Biochemist: The target is the ImmA/IrrE family metallo-endopeptidase from Galactobacter valiniphilus, or possibly one domain of it: MRWLSGVDHIVMPLTPGLHGLTDGRTFIATRIGLTKTEEGCAVMHEIVHVLLGHDGHQPQAIEREVREIAAQMLIPIGELEKELCWASSEGELADSLGVTVAVLRDRLNLPDARALMERAHFQEWT

The starting minibinder is: DYPIEVLKRLLDFFERNKGNEEFKEMVRKAIEKLENGEASKEDIREIIIVLGQIYFHLEMHYGEDDPEVAELRAEIFEAMWELAKRL

Predicted complex (target, then binder):
């Protein structure tokens, strides 16, 4: 199961609460038992670590940058705009975009998504 | 320049397959910036993000059974990796 040129994708047992990891060069591992959506999000997160050359634990500021980049890759602003107008909950929006709620939250906190919501006069779900 | 070659193959793919017009426009702009030598580090970061978006799009809408798509996804990753070295 090779999805990346030169980088293997491995599904294996991981520590509880850890969805993925990478050595930054040769493999990406995702936790066995993830849903397809969770796996896709975990893979993209680890891809960003590989792209940035991360070969181990990273500071919280760097992990936040990784989450932000991954969220942008997983949720293009145009797709967000299309789905935002009809979704009736955060969970429904995440489902329609094919991402986890955590990834959606990361995406919505970015300046371009905030500007989109402001232009559309978006009201929070209640 | 390998990232430019990949971007041109993606543009050709989207033209032949009636692809997403937003992606086609973003790819055209990326090619222009890279060919002209005018891409800032911020431009390169945005191009990497667009390539990641296209990678995910191809995975979601095409299966591994399409050999052209499988090759494009691999080429996209290599292009992203090459561009990341310029950051």
């Amino acid at each position: 199961m090779r999805w990346l040129s030169g980088v293997d994708h491995i599904v294996m047992p991981l520590t509880p609460g850890l969805h993925g990891l990478t050595d930054g060069r040769t493999f990406i591992a995702t936790r066995i038992g993830l849903t397809k959506t969770e796996e896709g999000c975990a893979v993209m997160h680890e891809i960003v670590h590989v792209l940035l050359g991360h070969d181990g634990h990273q500071p919280q500021a760097i992990e936040r940058e990784v989450r932000e980049i991954a969220a942008q890759m997983l949720i293009p602003i145009g797709e967000l705009e299309k789905e935002l107008c009809w979704a009736s909950s955060e969970g429904e929006l995440a489902d329609s975009l094919g991402v986890t709620v955590a990834v959606l939250r990361d995406r919505l906190n970015l300046p371009d998504a905030r500007a989109l919501m402001e232009r559309a006069h978006f009201q929070e779900w209640t | 320049d390998y990232p430019i070659e990949v971007l041109k193959r993606l543009l050709d793919f989207f033209e032949r397959n009636k692809g997403n017009e937003e992606f086609k426009e973003m790819v055209r702009k990326a090619i222009e910036k890279l060919e002209n030598g005018e891409a800032s580090k911020e431009d390169i970061r945005e191009i990497i993000i667009v390539l990641g978006q296209i990678y995910f799009h191809l995975e979601m809408h095409y299966g591994e059974d399409d050999p052209e798509v499988a090759e494009l996804r691999a080429e996209i990753f290599e292009a992203m990796w090459e561009l990341a070295k310029r950051l």

Structural biologist: Every structure and binding outcome here is computed, not measured.

Biochemist: How does the binder mutant V27I+E59M+R73L compare with the starting design?

Structural biologist: It is predicted to bind about equally, so the start remains the running best. Met59, in helix 3, only grazes the target's Gly40, and positions 27 and 73 make no lasting contact before or after.

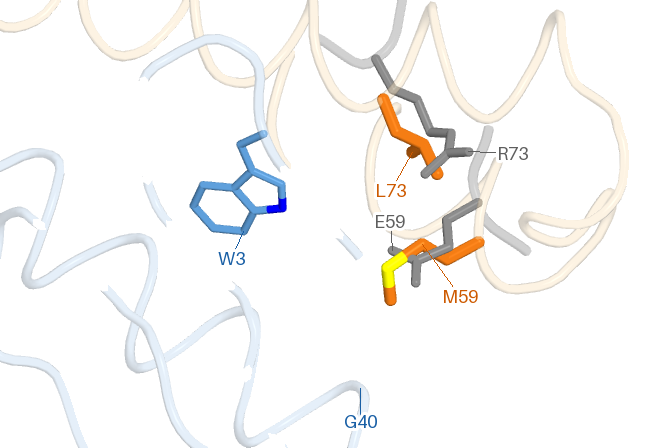
E59M and R73L near target Trp3 and Gly40, with old side chains gray, new ones orange and target residues blue. The close-ups each come from a single predicted structure, whose polar contacts are dashed; the text follows the consensus of the predictions, so the two can differ.

Biochemist: Is Q53T+F56L a weaker or stronger partner?

Structural biologist: Far weaker, the prediction says. In helix 3, Gln53 hydrogen-bonds to the target's Gln72 backbone and rests against its Met73 and Pro76. Threonine, probably too short, keeps only Pro76. Leu56 touches more target residues than phenylalanine does, yet the pair still loses.

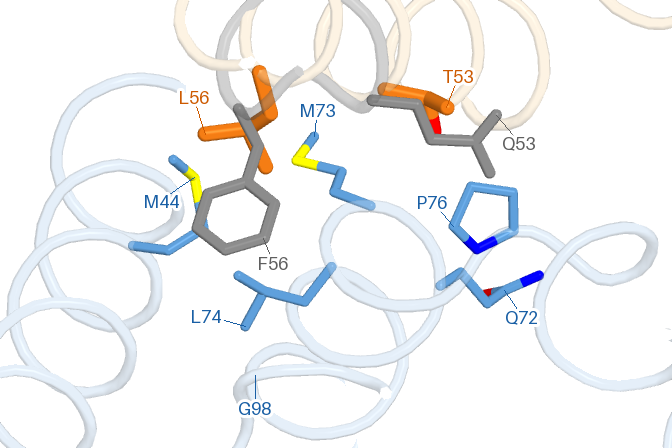
F56L and Q53T with target Met44, Gln72, Met73, Leu74 and Pro76.

Biochemist: Does R45A+E64Q+F77Y gain binding?

Structural biologist: No, it loses predicted binding. Phe77, in helix 4, sits among the target's Leu4, Val7, Ile47, Val50 and Leu51. Tyrosine gives up the last two, perhaps because its hydroxyl suits that greasy pocket poorly. Ala45 also lets go of target Ile69, while position 64 stays clear.

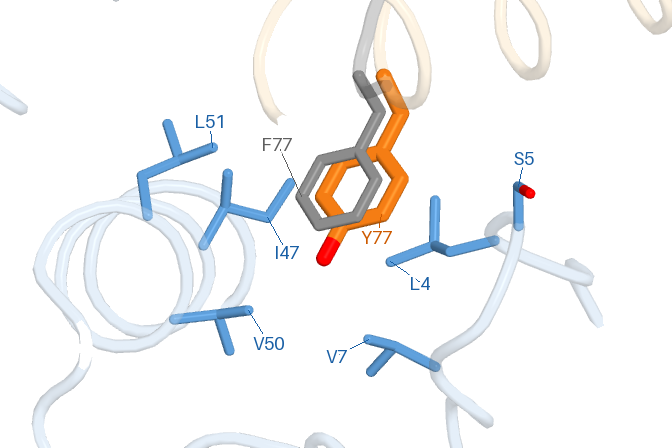
F77Y with target Leu4, Val7, Ile47, Val50 and Leu51.

Biochemist: How does R45W+F77P affect the favourability of binding?

Structural biologist: The computed favourability drops sharply, and the binder shifts. Trp45 adds target Leu52, but Pro77 leaves the pocket and touches only target Trp3. Proline also tends to disrupt helices.

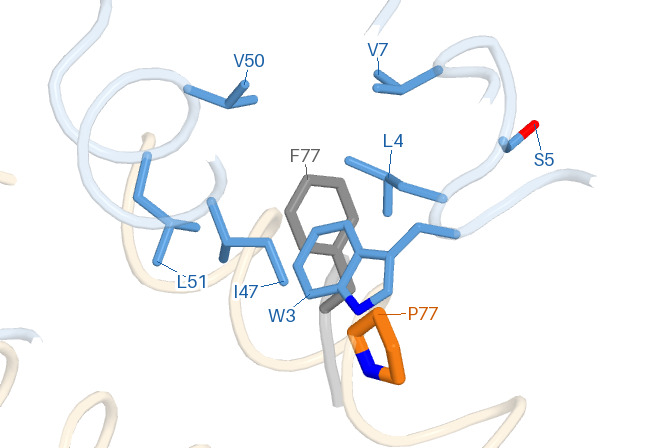
F77P with target Trp3, Leu4, Val7, Ile47 and Leu51.

Biochemist: Is binding preserved in Q53Y+F77L+M80E?

Structural biologist: No, it is predicted to be greatly reduced, and the binder's placement is too uncertain to read contacts. Met80 normally lies against the target's Leu51 and Met73, where a charge would plausibly be costly, but Gln53 and Phe77 are gone too.

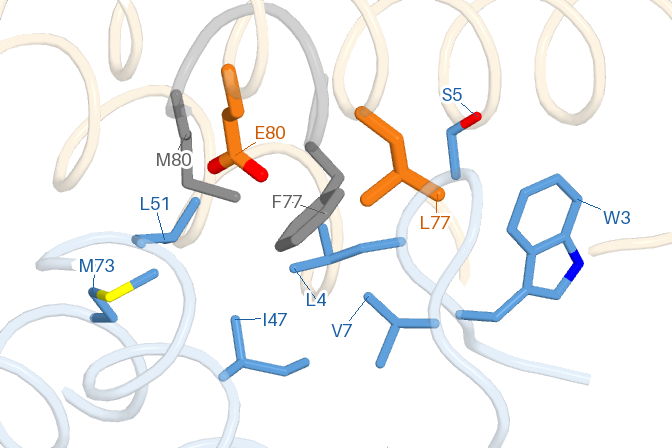
F77L and M80E with target Leu4, Val7, Ile47, Leu51 and Met73.

Biochemist: How does binding shift, if at all, with R73M+F77S?

Structural biologist: It shifts far downward in the model. Position 73 still makes no lasting contact. Ser77 hydrogen-bonds to the target's Trp3 backbone but keeps only Leu4 from the pocket, seemingly poor compensation for a buried ring.

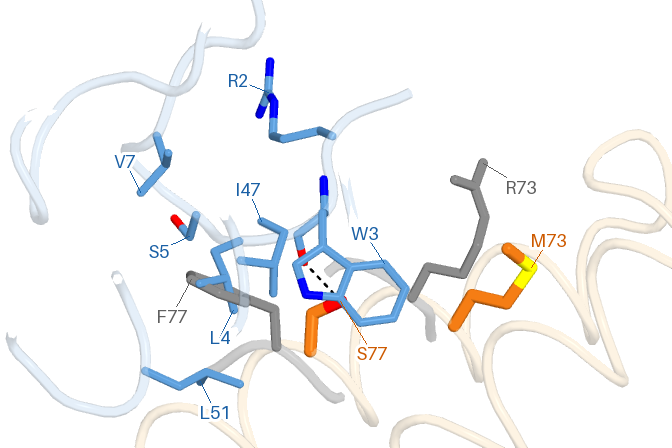
F77S and R73M with target Trp3, Leu4, Val7, Ile47 and Leu51.

Biochemist: Describe how Q53F+E59K+R73Y binds compared with the running best.

Structural biologist: Much more weakly, by prediction. Phe53 keeps the target's Met73 and Pro76 and reaches Glu79, but cannot hydrogen-bond to its backbone. Positions 59 and 73 stay out of contact, so the missing bond is the likeliest cause.

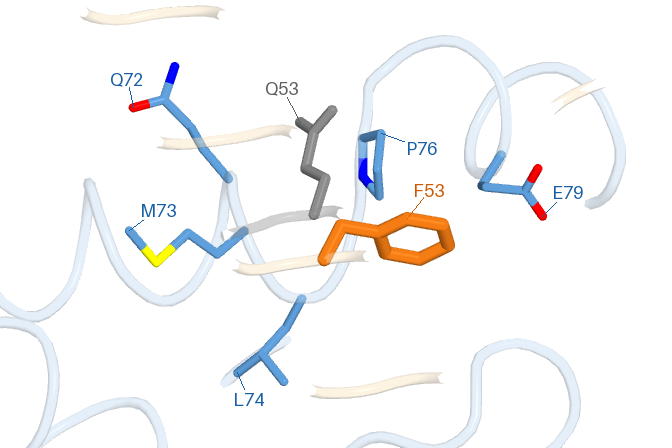
Q53F with target Gln72, Met73, Pro76 and Glu79.

Biochemist: Is E78N+M80Y weaker or stronger?

Structural biologist: Far weaker, it appears, with no reliable modelled placement. The mutations replace Glu78, which hydrogen-bonds to target Ser5, and put a bulky ring where flexible Met80 fits. Either could be responsible.

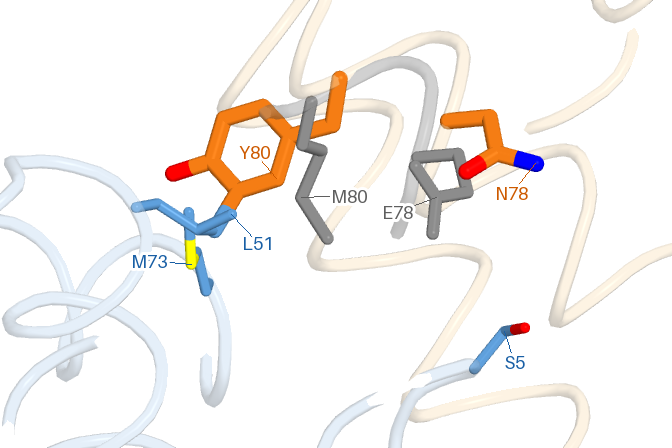
M80Y and E78N with target Ser5, Leu51 and Met73.

Biochemist: Should G52Y+W81F count as a gain of binding?

Structural biologist: No, the predicted loss is large, and again the docking is uncertain. Gly52 lies just by the target's Met44 and Met73, so tyrosine may not have room. Trp81, which covers target Val7 and Val50, shrinks at the same time.

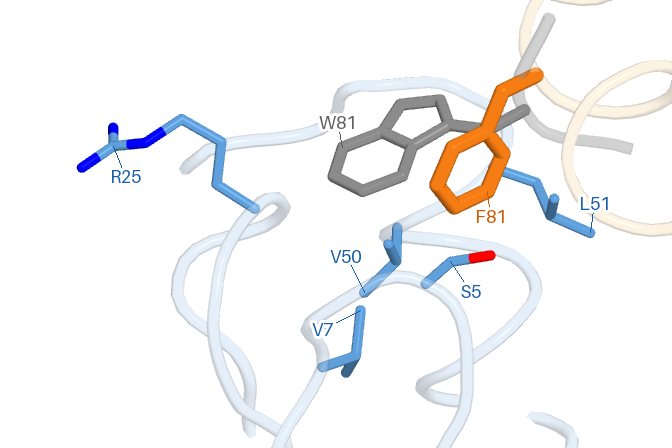
W81F with target Val7, Val50 and Leu51.

Biochemist: What does Q53Y+A84M do to favourability?

Structural biologist: It falls steeply in the prediction, and the binder moves. Tyr53, like phenylalanine, reaches target Glu79 but lacks the backbone hydrogen bond. Met84 touches only target Leu51, as alanine already does, and Trp81 slips off the target's valines.

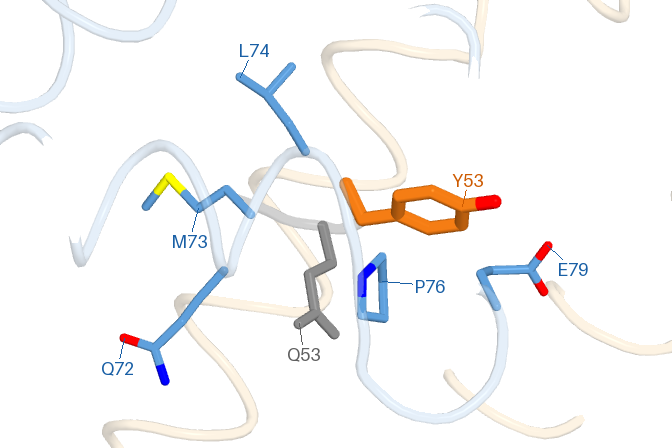
Q53Y with target Gln72, Met73, Pro76 and Glu79.

Biochemist: Does D1S+R73A preserve binding?

Structural biologist: It preserves and improves predicted binding, and becomes the running best. Position 1 stays away from the target. Unlike arginine, Ala73 nestles against target Trp3, while the binder's Tyr55 trades target Leu4 for Met1 and Trp3. A small side chain may let the target's N-terminal loop settle in, though neither mutation appears alone.

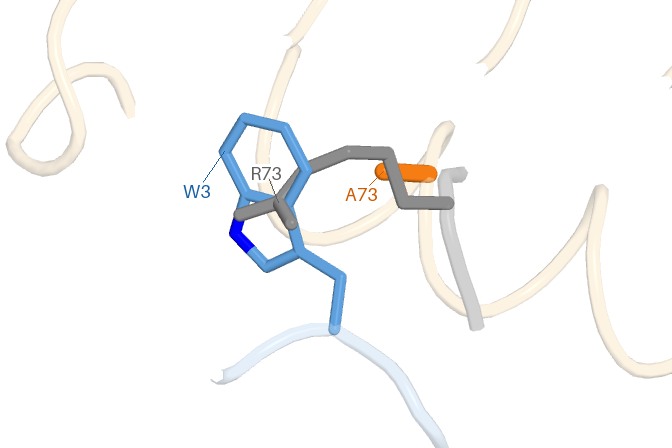
R73A with target Trp3.

Biochemist: Which way does binding shift with Y55F+A70S+A73L?

Structural biologist: It hardly shifts in the model, so the running best stands. Ser70 loses alanine's contact with target Trp3, and Leu73 only brushes that ring. Phe55 gives up target Met1 but gains Leu4 and Ile47, which may balance the losses.

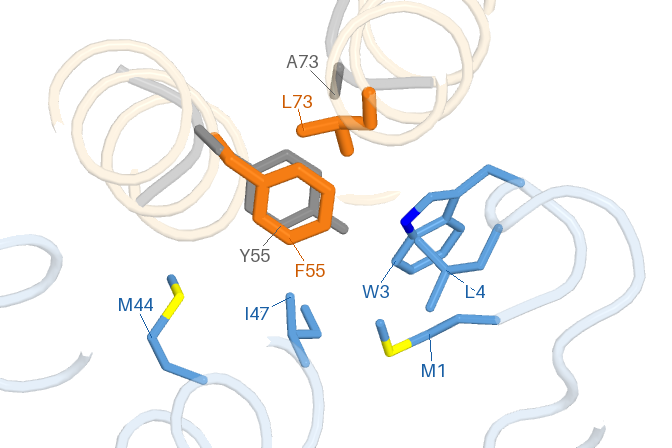
Y55F and A73L with target Met1, Trp3, Leu4 and Ile47.

Biochemist: How does L58H+D65E+F77M compare with the running best?

Structural biologist: It is expected to bind more weakly, from a shifted position. Met77 keeps target Leu4 but exchanges Ser5 and Val7 for Trp3, suggesting that hydrophobicity alone cannot replace the ring. His58 loses leucine's faint touch on Trp3, and position 65 stays clear.

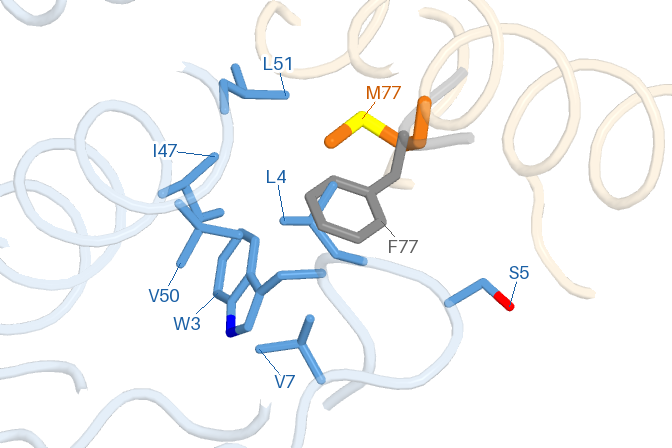
F77M with target Trp3, Leu4, Ser5 and Val7.

Biochemist: Is I48V+A74Q+W81R the weaker or stronger partner?

Structural biologist: Stronger, by prediction, and it is the new running best. Gln74 leans on target Trp3, which alanine only skims, and that may supply the gain. Val48 is as marginal a contact as isoleucine. Arg81 keeps target Leu51 but loses Val7 and Val50, so tryptophan seems dispensable here.

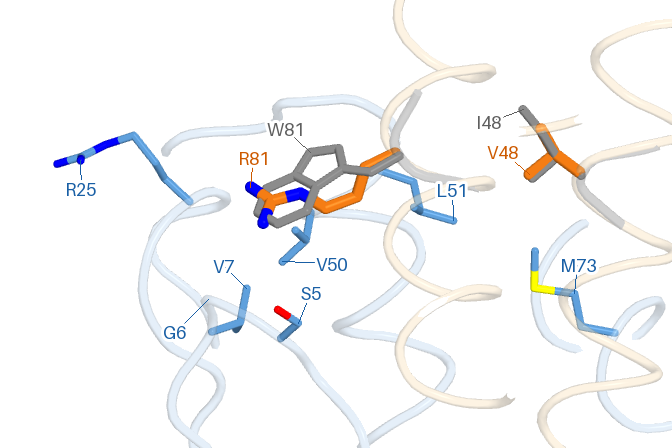
W81R and I48V with target Val7, Val50, Leu51 and Met73.

Biochemist: Is E22D+E25R+Y55F a gain-of-binding mutant?

Structural biologist: No, it is predicted to be neutral and is not kept. The helix 2 mutations are at most on the interface's fringe. Phe55 loses tyrosine's hydrogen bond to the target's Trp3 backbone but adds Leu4, possibly an even trade.

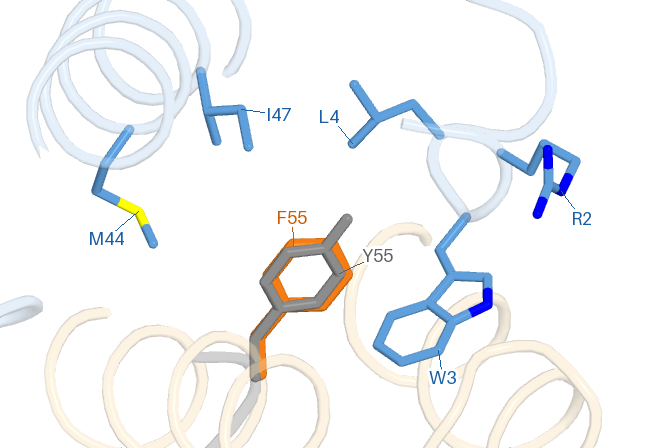
Y55F with target Trp3, Leu4, Met44 and Ile47.

Biochemist: How is favourability affected by Q53D+Y55F+L58E?

Structural biologist: It goes far down in the model. Asp53 loses the backbone hydrogen bond and keeps only target Pro76. Phe55, Glu58 and the binder's Val69, Ala70 and Ala73 all part from target Trp3. Since Y55F is tolerated elsewhere, the new acids are the likelier cause.

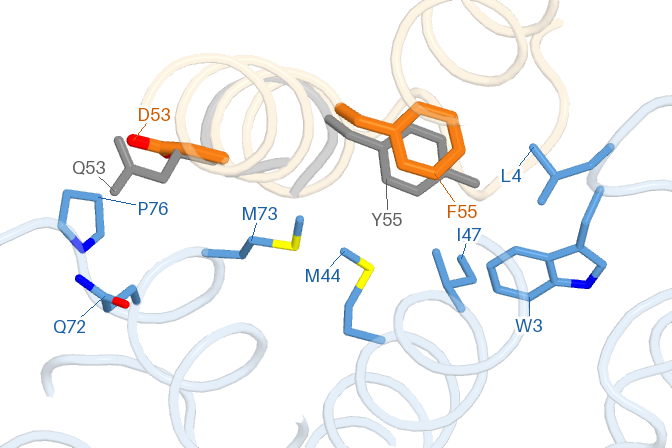
Y55F and Q53D with target Trp3, Leu4, Gln72, Met73 and Pro76.

Biochemist: Is binding preserved with R45K+L58F+A73W?

Structural biologist: No, predicted binding is reduced. Lys45 keeps arginine's salt bridge to target Glu65 and its contact with Ile69. Trp73 touches target Trp3, but the binder's Tyr55, Val69 and Ala70 lose their hold on it, and Phe58 makes no lasting contact. The bulky newcomer at 73 may crowd them out.

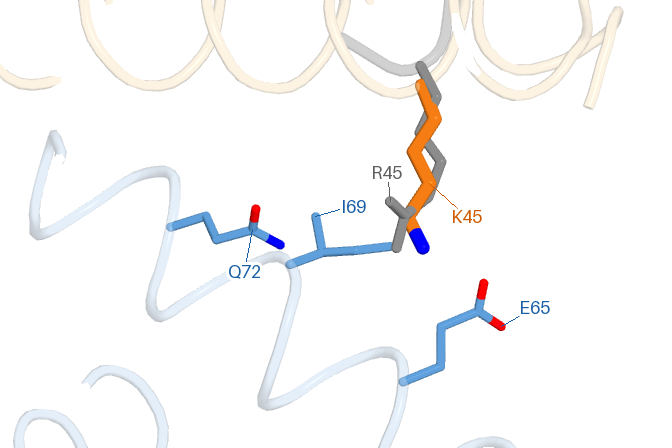
R45K with target Glu65, Ile69 and Gln72.

Biochemist: Does binding shift with I49R+F56Y?

Structural biologist: Far downward, according to the prediction, and the contacts don't explain it. Arg49 still meets target Gln72. Tyr56 keeps target Leu74, adds Gly40 and Met44, and hydrogen-bonds to the Gly98 backbone. Burying polar groups might carry a hidden cost.

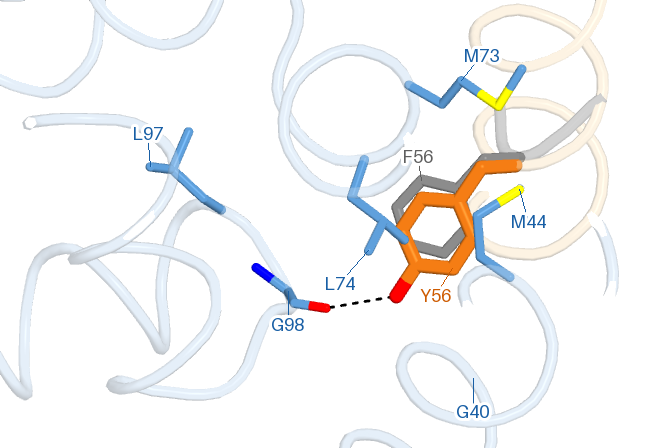
F56Y with target Gly40, Met44, Leu74 and Gly98.

Biochemist: Describe how Y55F+L58F+E59M binds relative to the running best.

Structural biologist: It is predicted to bind more tightly, and takes over. Phe55 gives up its hydrogen bond but spans the target's Met1, Trp3, Leu4, Met44 and Ile47. Phe58 now presses on Trp3, and Met59 trades a salt bridge with target Arg2 for Met1, Val43 and Met44. Each appears earlier without a gain, so they probably work as one hydrophobic patch in this background.

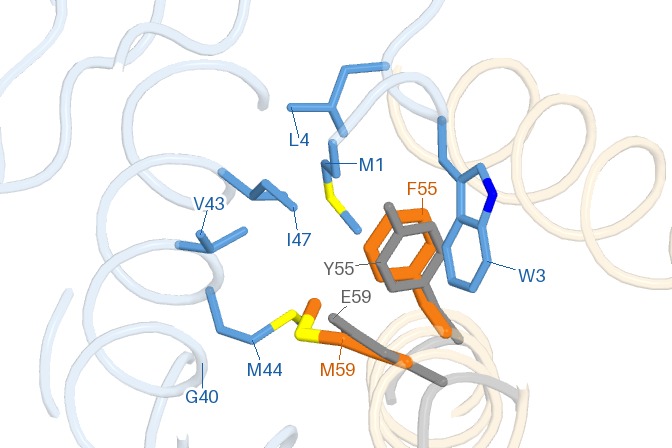
Y55F and E59M with target Met1, Trp3, Leu4, Val43, Met44 and Ile47.

Biochemist: Which design is best overall?

Structural biologist: That one, carrying D1S+I48V+Y55F+L58F+E59M+R73A+A74Q+W81R. It is predicted to bind far better than the start, with a confidently modelled interface. Its sequence is: SYPIEVLKRLLDFFERNKGNEEFKEMVRKAIEKLENGEASKEDIREIVIVLGQIFFHFMMHYGEDDPEVAELAQEIFEAMRELAKRL

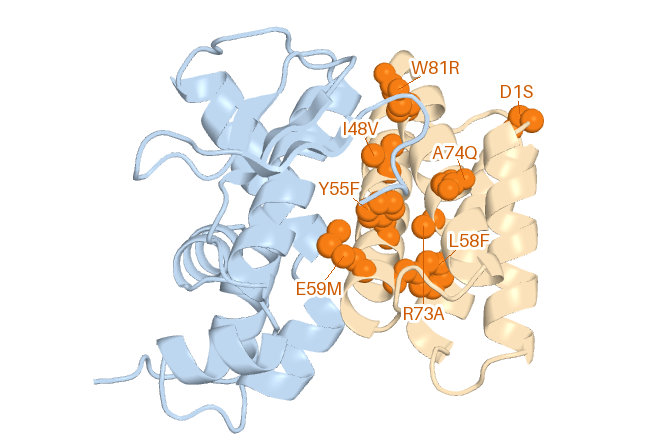
The final complex, with the target pale blue, the binder pale orange and side chains that differ from the start as orange spheres.

Biochemist: So what does this target want from a binder?

Structural biologist: The predictions favor keeping Phe77 in the pocket around the target's Leu4, Val7 and Ile47, and Gln53 bonded to its Gln72 backbone. Every mutant replacing either fares worse, though always with other mutations present.

They also favor enclosing target Trp3 with the binder's Phe55, Phe58, Val69, Gln74 and small alanines at 70 and 73, while Met59 extends the hydrophobic surface toward target Val43 and Met44. On thinner evidence, keep the binder's Ile49, Phe56 and Met80 nonpolar, Gly52 small, and Glu78 paired with target Ser5.

Avoid rings or short polar side chains at 53, acid or histidine at 58, and probably tryptophan at 73. Extra contacts alone do not ensure better predicted binding.